Scientist: The target is small ribosomal subunit protein uS19 from Methanobrevibacter smithii: MARKIFKYKGYTLEELQDMSLEEVMELFPARQRRSLKRGFLPRQQIVLDKMRKLNKEGSKDGRPVVIRTHCRDMIVLPEMVGTTFGIYNGQNFVEVTIEPEMIGCYFGEFAPTRQKVQHGDPGMGATRSSMFVPLK

The starting binder is a nanobody: QWQLVESGGGLVQAGGSLRLSCTASGFDLGYRNMAWYRQTAGNEREWVAFIQVLGNANYAKSVKGRFTISRDNAKNTVYLQMNSLKPEDTAVYYCATYVSVGEYGSDYHWGQGTPVTVSS

Predicted starting complex, target first:
């Protein structure tokens, strides 16, 4: 496979991971940037602290770690790539391993909360997007 | 499809060294946490080493100080440098990455393994 290098606004993952949060947030859409400038809520800070501890220390016995959270409004940061989160969707924790393409998105985008209806996609993340699209 | 292919195993005398390689295809291993495990016959796979996307590495107590995990993202390859090998290190060595499967649950995706024999 030829390696396809991920870029976000012209930056590689490695470059993004070397930036401070202040530098990274300037690359995000205005809503995400303003939210990050206000700082993290206590419930969000718990998620961030757990992830940063895992990144620094690793799993003690090499077992995969799933960080469960209800924080659907958490914004995916470059330092989160490779971490698996269990994101609450109202009923279950949907396990999501963060990929670079998710940077800047909200956690909730990857754990849909409602059944798909005529004008949207089924609630499984990406299947049958045409299920509710009228035939022409 | 996702594949992990280990290589570099073989027969080595106690006190010797080997370097294992694991090359990925179908995905970029530089964007994923990677692990090495090993297995002897009749036993469950035993964790050996782990390297995170950010580069931090962790090791099982039995190999710490003797083994080094690293990777080369340009070659889509993770390595296990094994020094000061002991007969107890004899096993089939596997590389792995943790994968969210479908909409729920997660599991390791494994390579096929490369055998290592350390003779006294």
């Amino acid at each position: 496979m030829a390696r396809k290098i991920f870029k976000y606004k012209g930056y590689t993952l490695e470059e993004l991971q070397d930036m401070s949060l202040e530098e990274v947030m300037e690359l995000f859409p205005a809503r995400q940037r303003r939210s990050l400038k206000r700082g993290f809520l206590p419930r969000q800070q718990i998620v961030l602290d757990k992830m940063r501890k895992l990144n620094k220390e690793g799993s003690k016995d090499g077992r995969p770690v799933v960080i469960r959270t209800h924080c659907r409004d958490m914004i995916v940061l470059p330092e989160m790539v490779g971490t698996t989160f269990g994101i609450y969707n109202g009923q279950n924790f949907v396990e999501v391993t963060i990929e670079p393409e998710m940077i800047g998105c909200y956690f909730g985008e990857f754990a849909p909360t409602r059944q798909k209806v005529q004008h949207g996609d089924p609630g499984m993340g990406a299947t049958r997007s045409s299920m509710f699209v009228p035939l022409k | 499809q996702w594949q992990l292919v280990e290589s570099g195993g073989g027969l080595v005398q106690a006190g010797g060294s080997l370097r294992l390689s694991c090359t990925a295809s179908g995905f970029d291993l530089g964007y994923r946490n990677m692990a090495w495990y090993r297995q002897t016959a009749g036993n469950e796979r035993e964790w050996v080493a782990f390297i995170q996307v950010l580069g931090n590495a962790n090791y099982a107590k039995s190999v710490k100080g003797r083994f080094t995990i690293s990777r080369d993202n340009a070659k889509n390859t993770v390595y296990l440098q094994m020094n000061s090998l002991k007969p107890e290190d004899t096993a089939v060595y596997y590389c792995a990455t943790y994968v969210s499967v479908g909409e729920y649950g997660s599991d390791y995706h494994w390579g096929q393994g490369t055998p290592v024999t350390v003779s006294s």

Where does it sit?

Colleague: Its CDR1 meets target Arg3, Phe6, Leu13, Glu99 and Pro100. CDR2 lies against target Gln17, Val81 and the helix around Asn55, while CDR3 reaches target Pro64 and the strand carrying Glu95 and Thr97. Numbering is sequential along each chain, with no antibody scheme. All the structures and outcomes here are computed predictions, untested by experiment.

Scientist: What does the first trial, S100G in CDR3, do?

Colleague: It ranks lower than the start. Ser100 hydrogen-bonds to target Glu95 and Thr97, whereas glycine only grazes that strand. The pose shifts, and binder Ser106 loses its bonds to Glu95. Glycine may leave the loop too flexible, or the space underfilled. The start remains the working design.

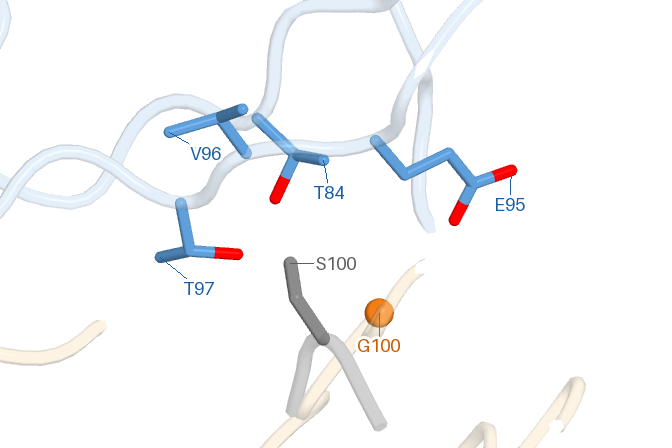
S100G near target Glu95, Val96 and Thr97, with the old side chain gray, the new one orange and target residues blue. Here and below, any dashes link polar atoms that lie close in one sampled model; the description keeps to bonds found in a majority of the models.

Scientist: And F27I, in CDR1?

Colleague: That mutation is predicted to weaken binding. Neither residue keeps in contact with the target, so the effect is probably indirect, perhaps through the ring's support of its own loop.

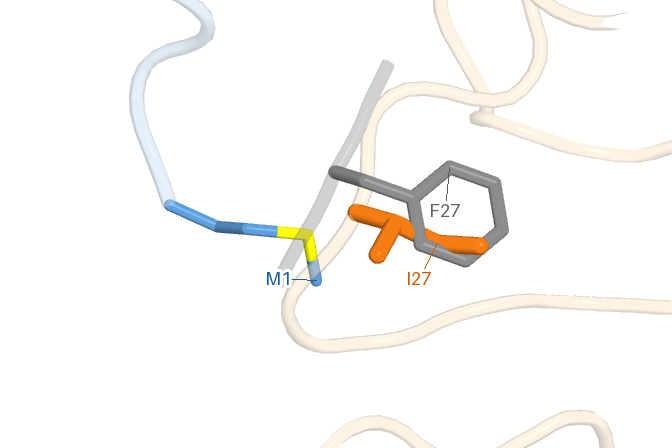
F27I with target Met1.

Scientist: What about D28E+Y31W+V53H+Y108L, across all three loops?

Colleague: It is far inferior by the score. The original residues form a salt bridge with target Arg3 and pack against Phe6, Val81 and Pro64, among others. The variant cannot be placed reliably, so its contacts are unknown and no single mutation can be blamed.

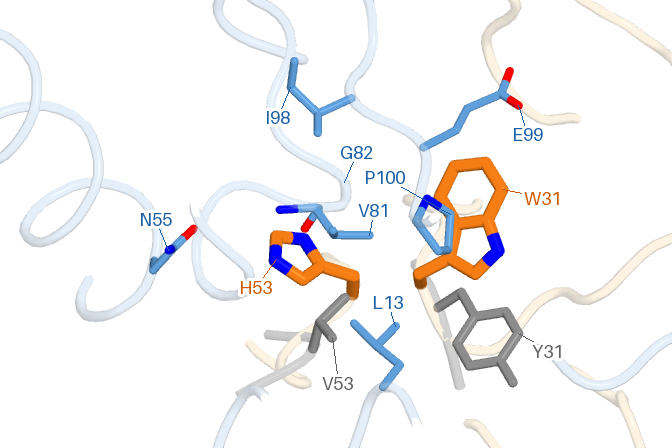
Y31W and V53H among target Leu13, Val81 and Pro100.

Scientist: How does G105H in CDR3 fare?

Colleague: It ranks higher and becomes the working design. Histidine, like glycine, only brushes target Glu95, so the contacts don't explain the gain.

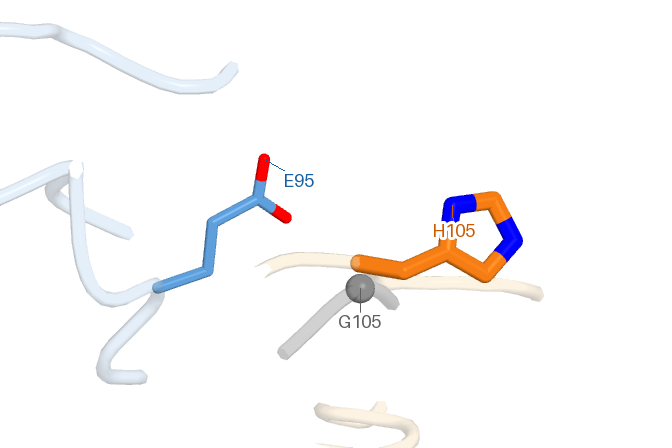
G105H beside target Glu95.

Scientist: And Y104R, next door?

Colleague: It is expected to reduce affinity. Tyr104 hydrogen-bonds to target Asn89 and lies against Asn92, Phe93 and Val94. Arginine hardly reaches that patch, and binder Glu103 and Ser106 lose backbone bonds to target Glu95. In this pose, a flat ring seems to fit better than a flexible, charged chain.

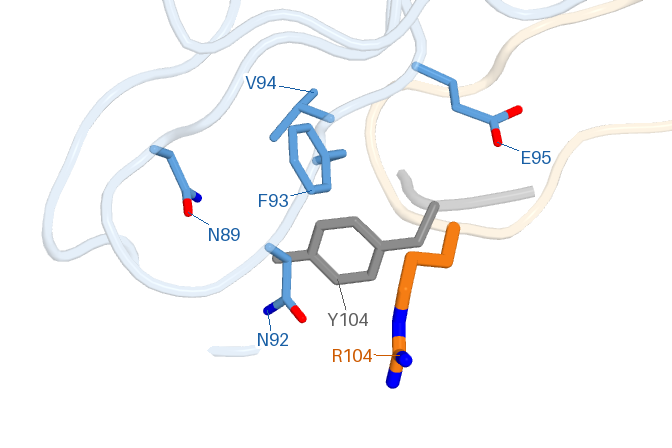
Y104R with target Asn89, Asn92, Phe93 and Val94.

Scientist: What happens with L54Q in CDR2?

Colleague: The complex is predicted to be destabilized. Binder Leu54 rests against target Gln17 and Asn55; glutamine instead bonds to the backbone of target Glu79 and Val81. Polar groups must shed water to form such bonds, so these may not repay the lost packing.

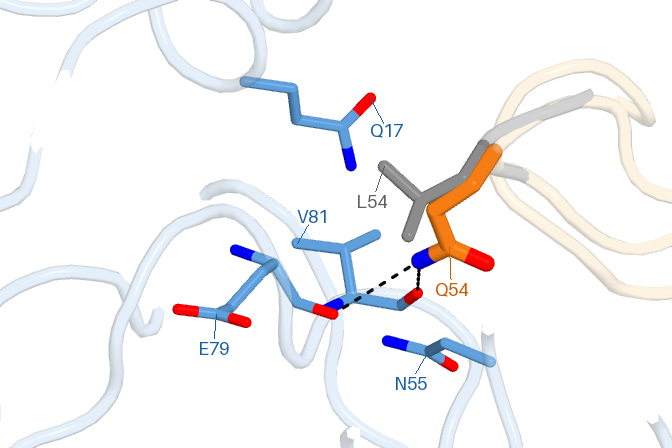
L54Q among target Gln17, Asn55, Glu79 and Val81.

Scientist: How about Y104Q?

Colleague: It ranks lower. Glutamine still touches target Asn92, but gives up tyrosine's bond to Asn89 and its packing against Phe93 and Val94. That again suggests the ring's broad surface is useful in this pose.

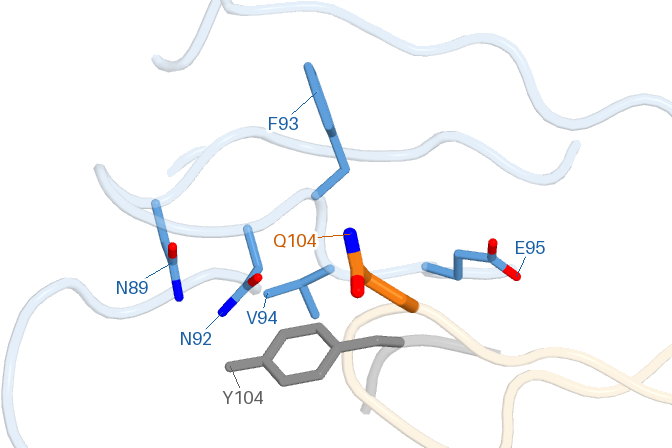
Y104Q with target Asn89, Asn92, Phe93 and Val94.

Scientist: What does R32Y+Y108F give?

Colleague: A far lower rank. In CDR1, Arg32's salt bridge to target Glu99 becomes a tyrosine hydrogen bond, with packing against Thr97 and Glu99. In CDR3, Phe108 keeps target Pro64 and adds Phe132. But the pose moves, binder Tyr98 leaves Pro64, and binder Ser100 and Glu103 lose bonds to target Glu95. Those losses may outweigh the gains.

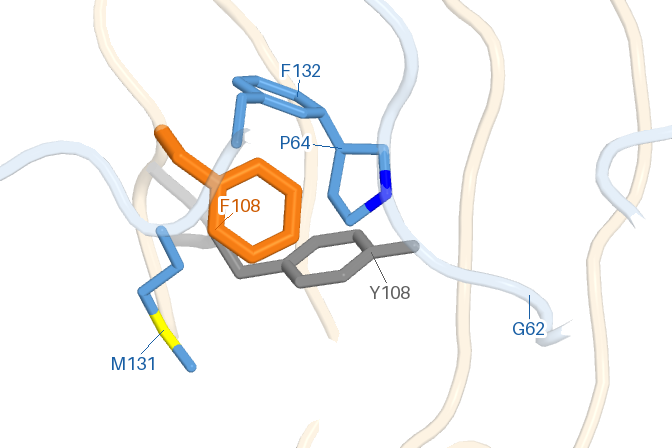
Y108F near target Pro64 and Phe132.

Scientist: And N56D, in CDR2?

Colleague: It is predicted to weaken binding. Asn56 hydrogen-bonds to the backbone of target Asn55, which aspartate scarcely touches. A likely reason is that an amide can donate a hydrogen bond and a carboxylate cannot. Binder Asp28 also loses its salt bridge to target Arg3.

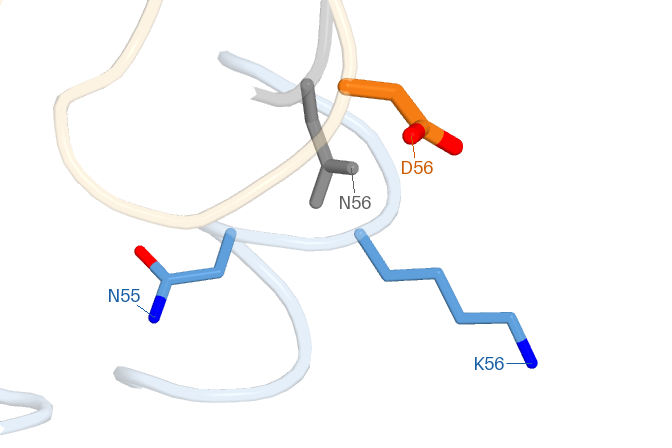
N56D beside target Asn55 and Lys56.

Scientist: What about Q52I+V53I in the same loop?

Colleague: That pair is far inferior by the score, and yields no trustworthy pose. In the working design, Gln52 bonds to the backbone of target Leu54 and Val53 meets target Val81. Isoleucine cannot make that side-chain bond and adds bulk at position 53; either could matter.

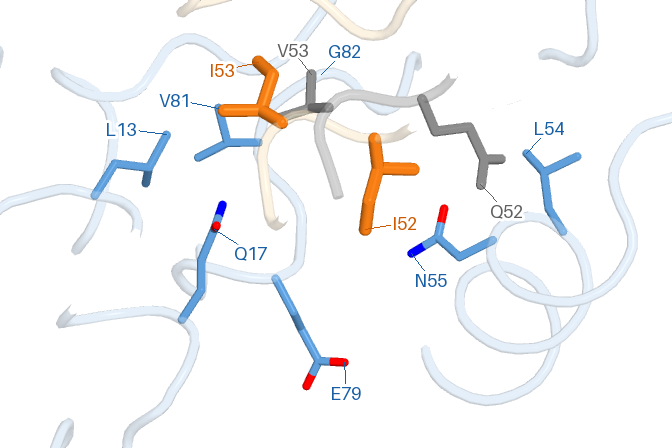
Q52I and V53I with target Leu54, Asn55 and Val81.

Scientist: How does G26V+Y31I in CDR1 compare?

Colleague: It is expected to reduce affinity. Position 26 has no lasting target contact either way. Tyr31 bonds to the backbone of target Phe6 and nestles among Phe6, Leu13 and Pro100, while isoleucine reaches only Glu99 and Pro100. It may be too short for this hydrophobic patch, though Val26 could also contribute.

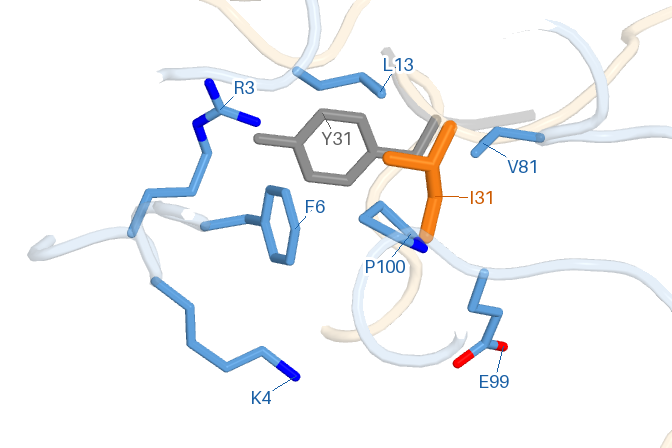
Y31I among target Phe6, Leu13, Glu99 and Pro100.

Scientist: And S100A?

Colleague: It ranks slightly higher and is carried forward. Serine's bond to the backbone of target Glu95 disappears, and alanine only skims Glu95 and Thr97, so the contacts offer no clear reason. Given glycine's result, a small side chain may matter more than a hydroxyl.

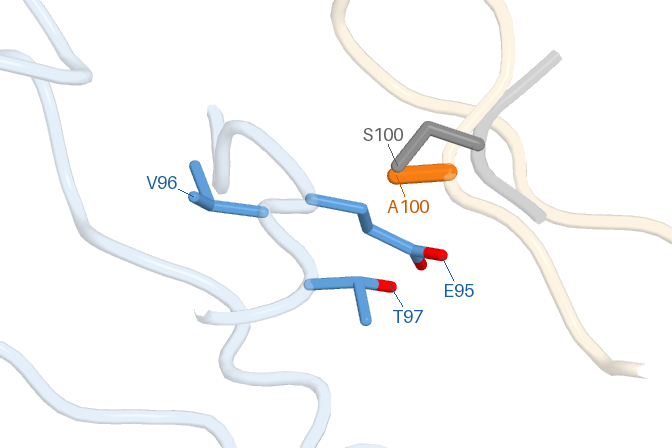
S100A beside target Glu95, Val96 and Thr97.

Scientist: What comes of R32Y+Q52T+Y104I+H105Y?

Colleague: It is predicted to destabilize the complex greatly. Tyr32 trades the salt bridge to target Glu99 for a hydrogen bond, and Thr52 lacks glutamine's bond to target Leu54. In a shifted pose, Ile104 leaves the target's Phe93 patch for Leu135, while Tyr105 meets target Phe132, Pro134 and Leu135. These contacts with the target's tail apparently don't compensate, but the mutations cannot be judged separately.

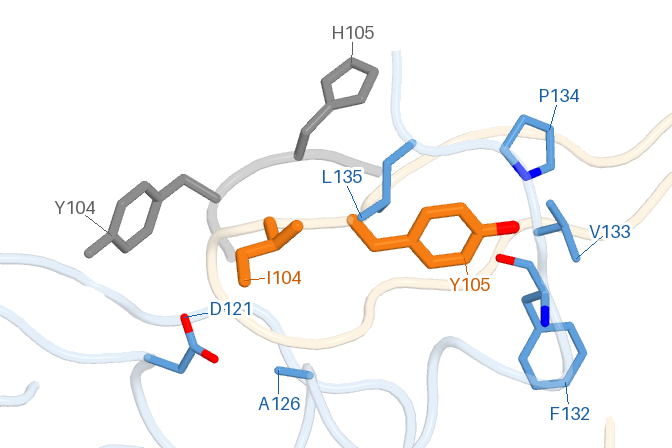
Y104I and H105Y near target Phe132, Pro134 and Leu135, with the old binder laid onto the new pose.

Scientist: What does Y108F do alone?

Colleague: It is slightly inferior by the score. Both rings lie against target Pro64, but the pose moves, costing binder Asp28 its salt bridge to target Arg3 and binder Glu103 its backbone bond to target Glu95. The small penalty may come from that rearrangement.

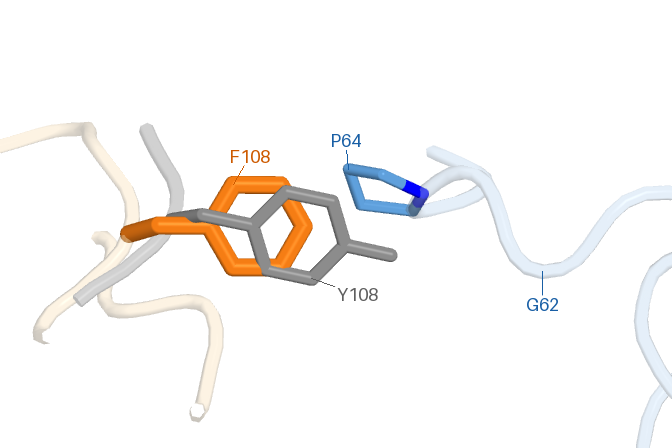
Y108F with target Gly62 and Pro64.

Scientist: And V101S+G102P, in CDR3?

Colleague: The rank is about the same, so the working design stays. Neither original residue holds a target contact. Ser101 now meets target Met131, and Pro102 touches target Val96 and bonds through its backbone to Gln115. Meanwhile the shifted binder loses packing against target Val81 and Gly82, which may cancel the gains.

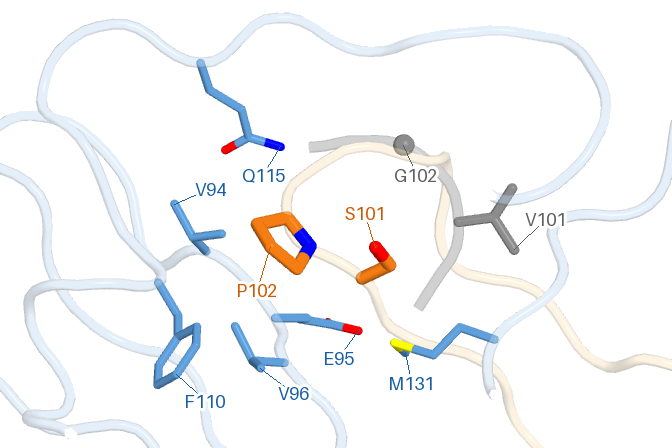
V101S and G102P near target Val96, Gln115 and Met131, with the old binder laid onto the new pose.

Scientist: How about R32Y+G102P+H105G+Y108F?

Colleague: It is slightly superior by the score and becomes the working design, restoring Gly105. Tyr32 replaces the salt bridge to target Glu99 with a hydrogen bond and packing. Pro102 gains target Val94 and Val96, Gly105 sits clear of the target, and Phe108 keeps Pro64. As the pose shifts, binder Ala100 gains backbone bonds to target Thr97, and binder Tyr104 leaves its patch.

Proline's rigid, nonpolar ring plausibly suits those valines, but no mutation earns the credit alone. R32Y+Y108F ranks far lower in an earlier background, so context appears to matter.

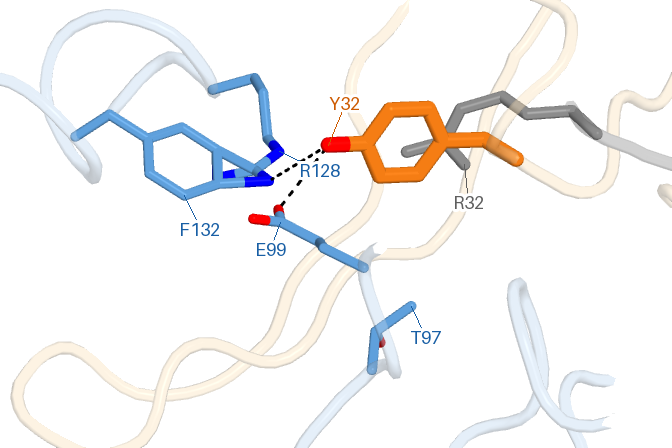
R32Y with target Thr97 and Glu99.

Scientist: What does Y31F+L54R change?

Colleague: Predicted affinity is essentially unchanged, and the pair isn't kept. Phe31 retains the packing against target Phe6, Leu13 and Pro100 but loses the hydrogen bond. With the pose shifted, Arg54 leaves target Asn55, bonds to the backbone of Gln17 and forms a salt bridge with Asp18. Loss and gain may balance.

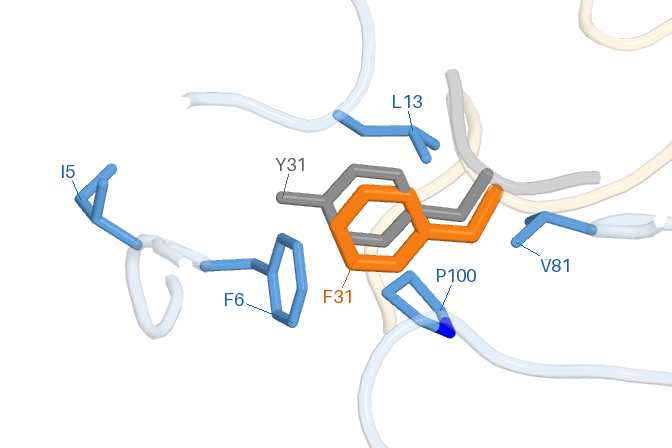
Y31F among target Phe6, Leu13 and Pro100.

Scientist: And D28Q+Y104L?

Colleague: The pair is predicted to strengthen binding, and joins the working design. Gln28 stays against target Arg3, exchanging the salt bridge for a bond to its backbone. Tyr104 has no stable target contact by now, and leucine merely grazes target Thr127 and Val133, so losing the ring probably costs less than before. The pose also shifts, and the gain cannot be assigned to either mutation.

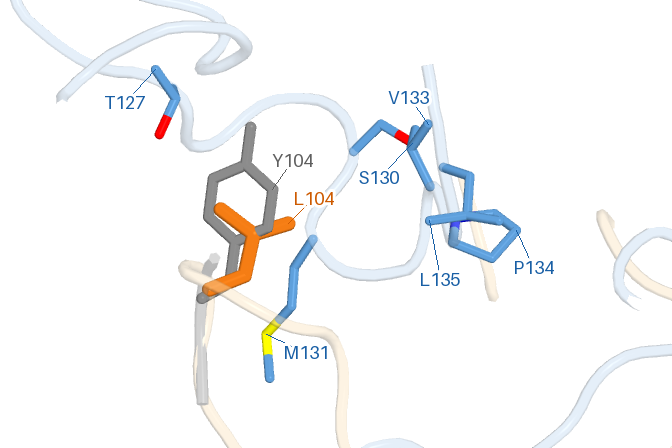
Y104L near target Thr127 and Val133.

Scientist: What about N33Q in CDR1?

Colleague: It ranks about level and isn't adopted. Asn33 bonds to the backbone of target Gly82, while glutamine finds no steady partner. In the altered pose, binder Phe50 gains packing against target Gly58 and Gly62, perhaps offsetting that loss and others at target Asn55 and Val81.

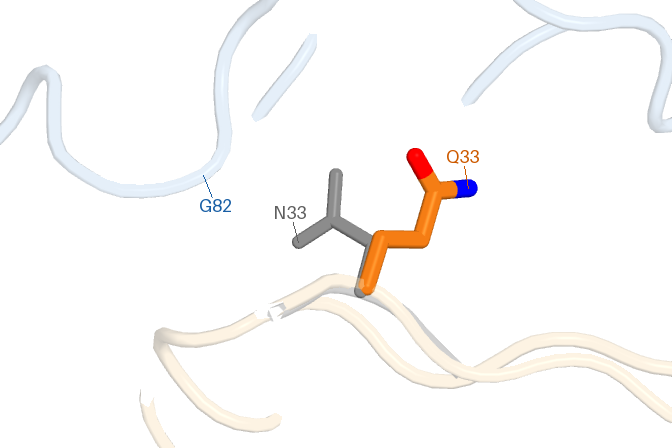
N33Q beside target Gly82.

Scientist: Which design ranks highest overall?

Colleague: The one carrying D28Q+R32Y+S100A+G102P+Y104L+Y108F, which ranks far above the start and has a confidently predicted interface: QWQLVESGGGLVQAGGSLRLSCTASGFQLGYYNMAWYRQTAGNEREWVAFIQVLGNANYAKSVKGRFTISRDNAKNTVYLQMNSLKPEDTAVYYCATYVAVPELGSDFHWGQGTPVTVSS

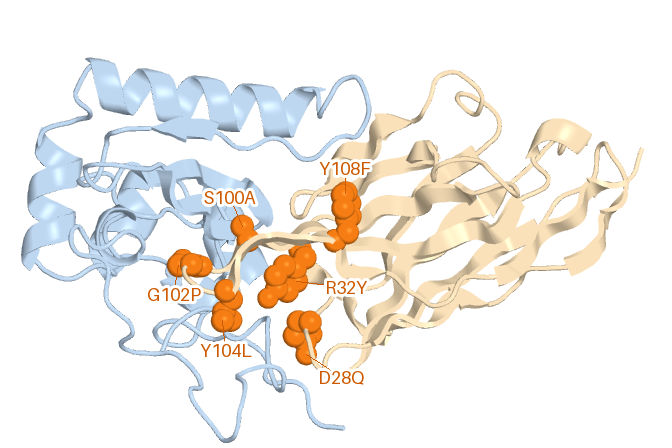
The final complex, with the target pale blue, the binder pale orange and side chains that differ from the start as orange spheres.

Scientist: So what does this target want from a binder?

Colleague: In CDR1, the predictions favor an aromatic ring at position 31 against target Phe6, Leu13 and Pro100, with hydrogen-bonding side chains at 28 and 32 facing target Arg3 and Glu99. In CDR2, they favor amides at 52 and 56 that bond to the target's helix backbone, with Val53 and Leu54 packing alongside. Binder Trp47 and Asn58 also make contact, though no trial varies them.

In CDR3, the favored arrangement has small Ala100 and rigid Pro102 along the target strand from Val94 to Thr97, and rings at 98 and 108 against target Pro64. Tyrosine at 104 is favored while it lies on the target's Phe93 patch, but seems replaceable once it leaves.

The predictions argue against Ile27, Gln54, Asp56 and Gly100 in the binder, and against paired isoleucines at 52 and 53. They favor judging each mutation within the whole pose, since a new contact often comes with a loss elsewhere.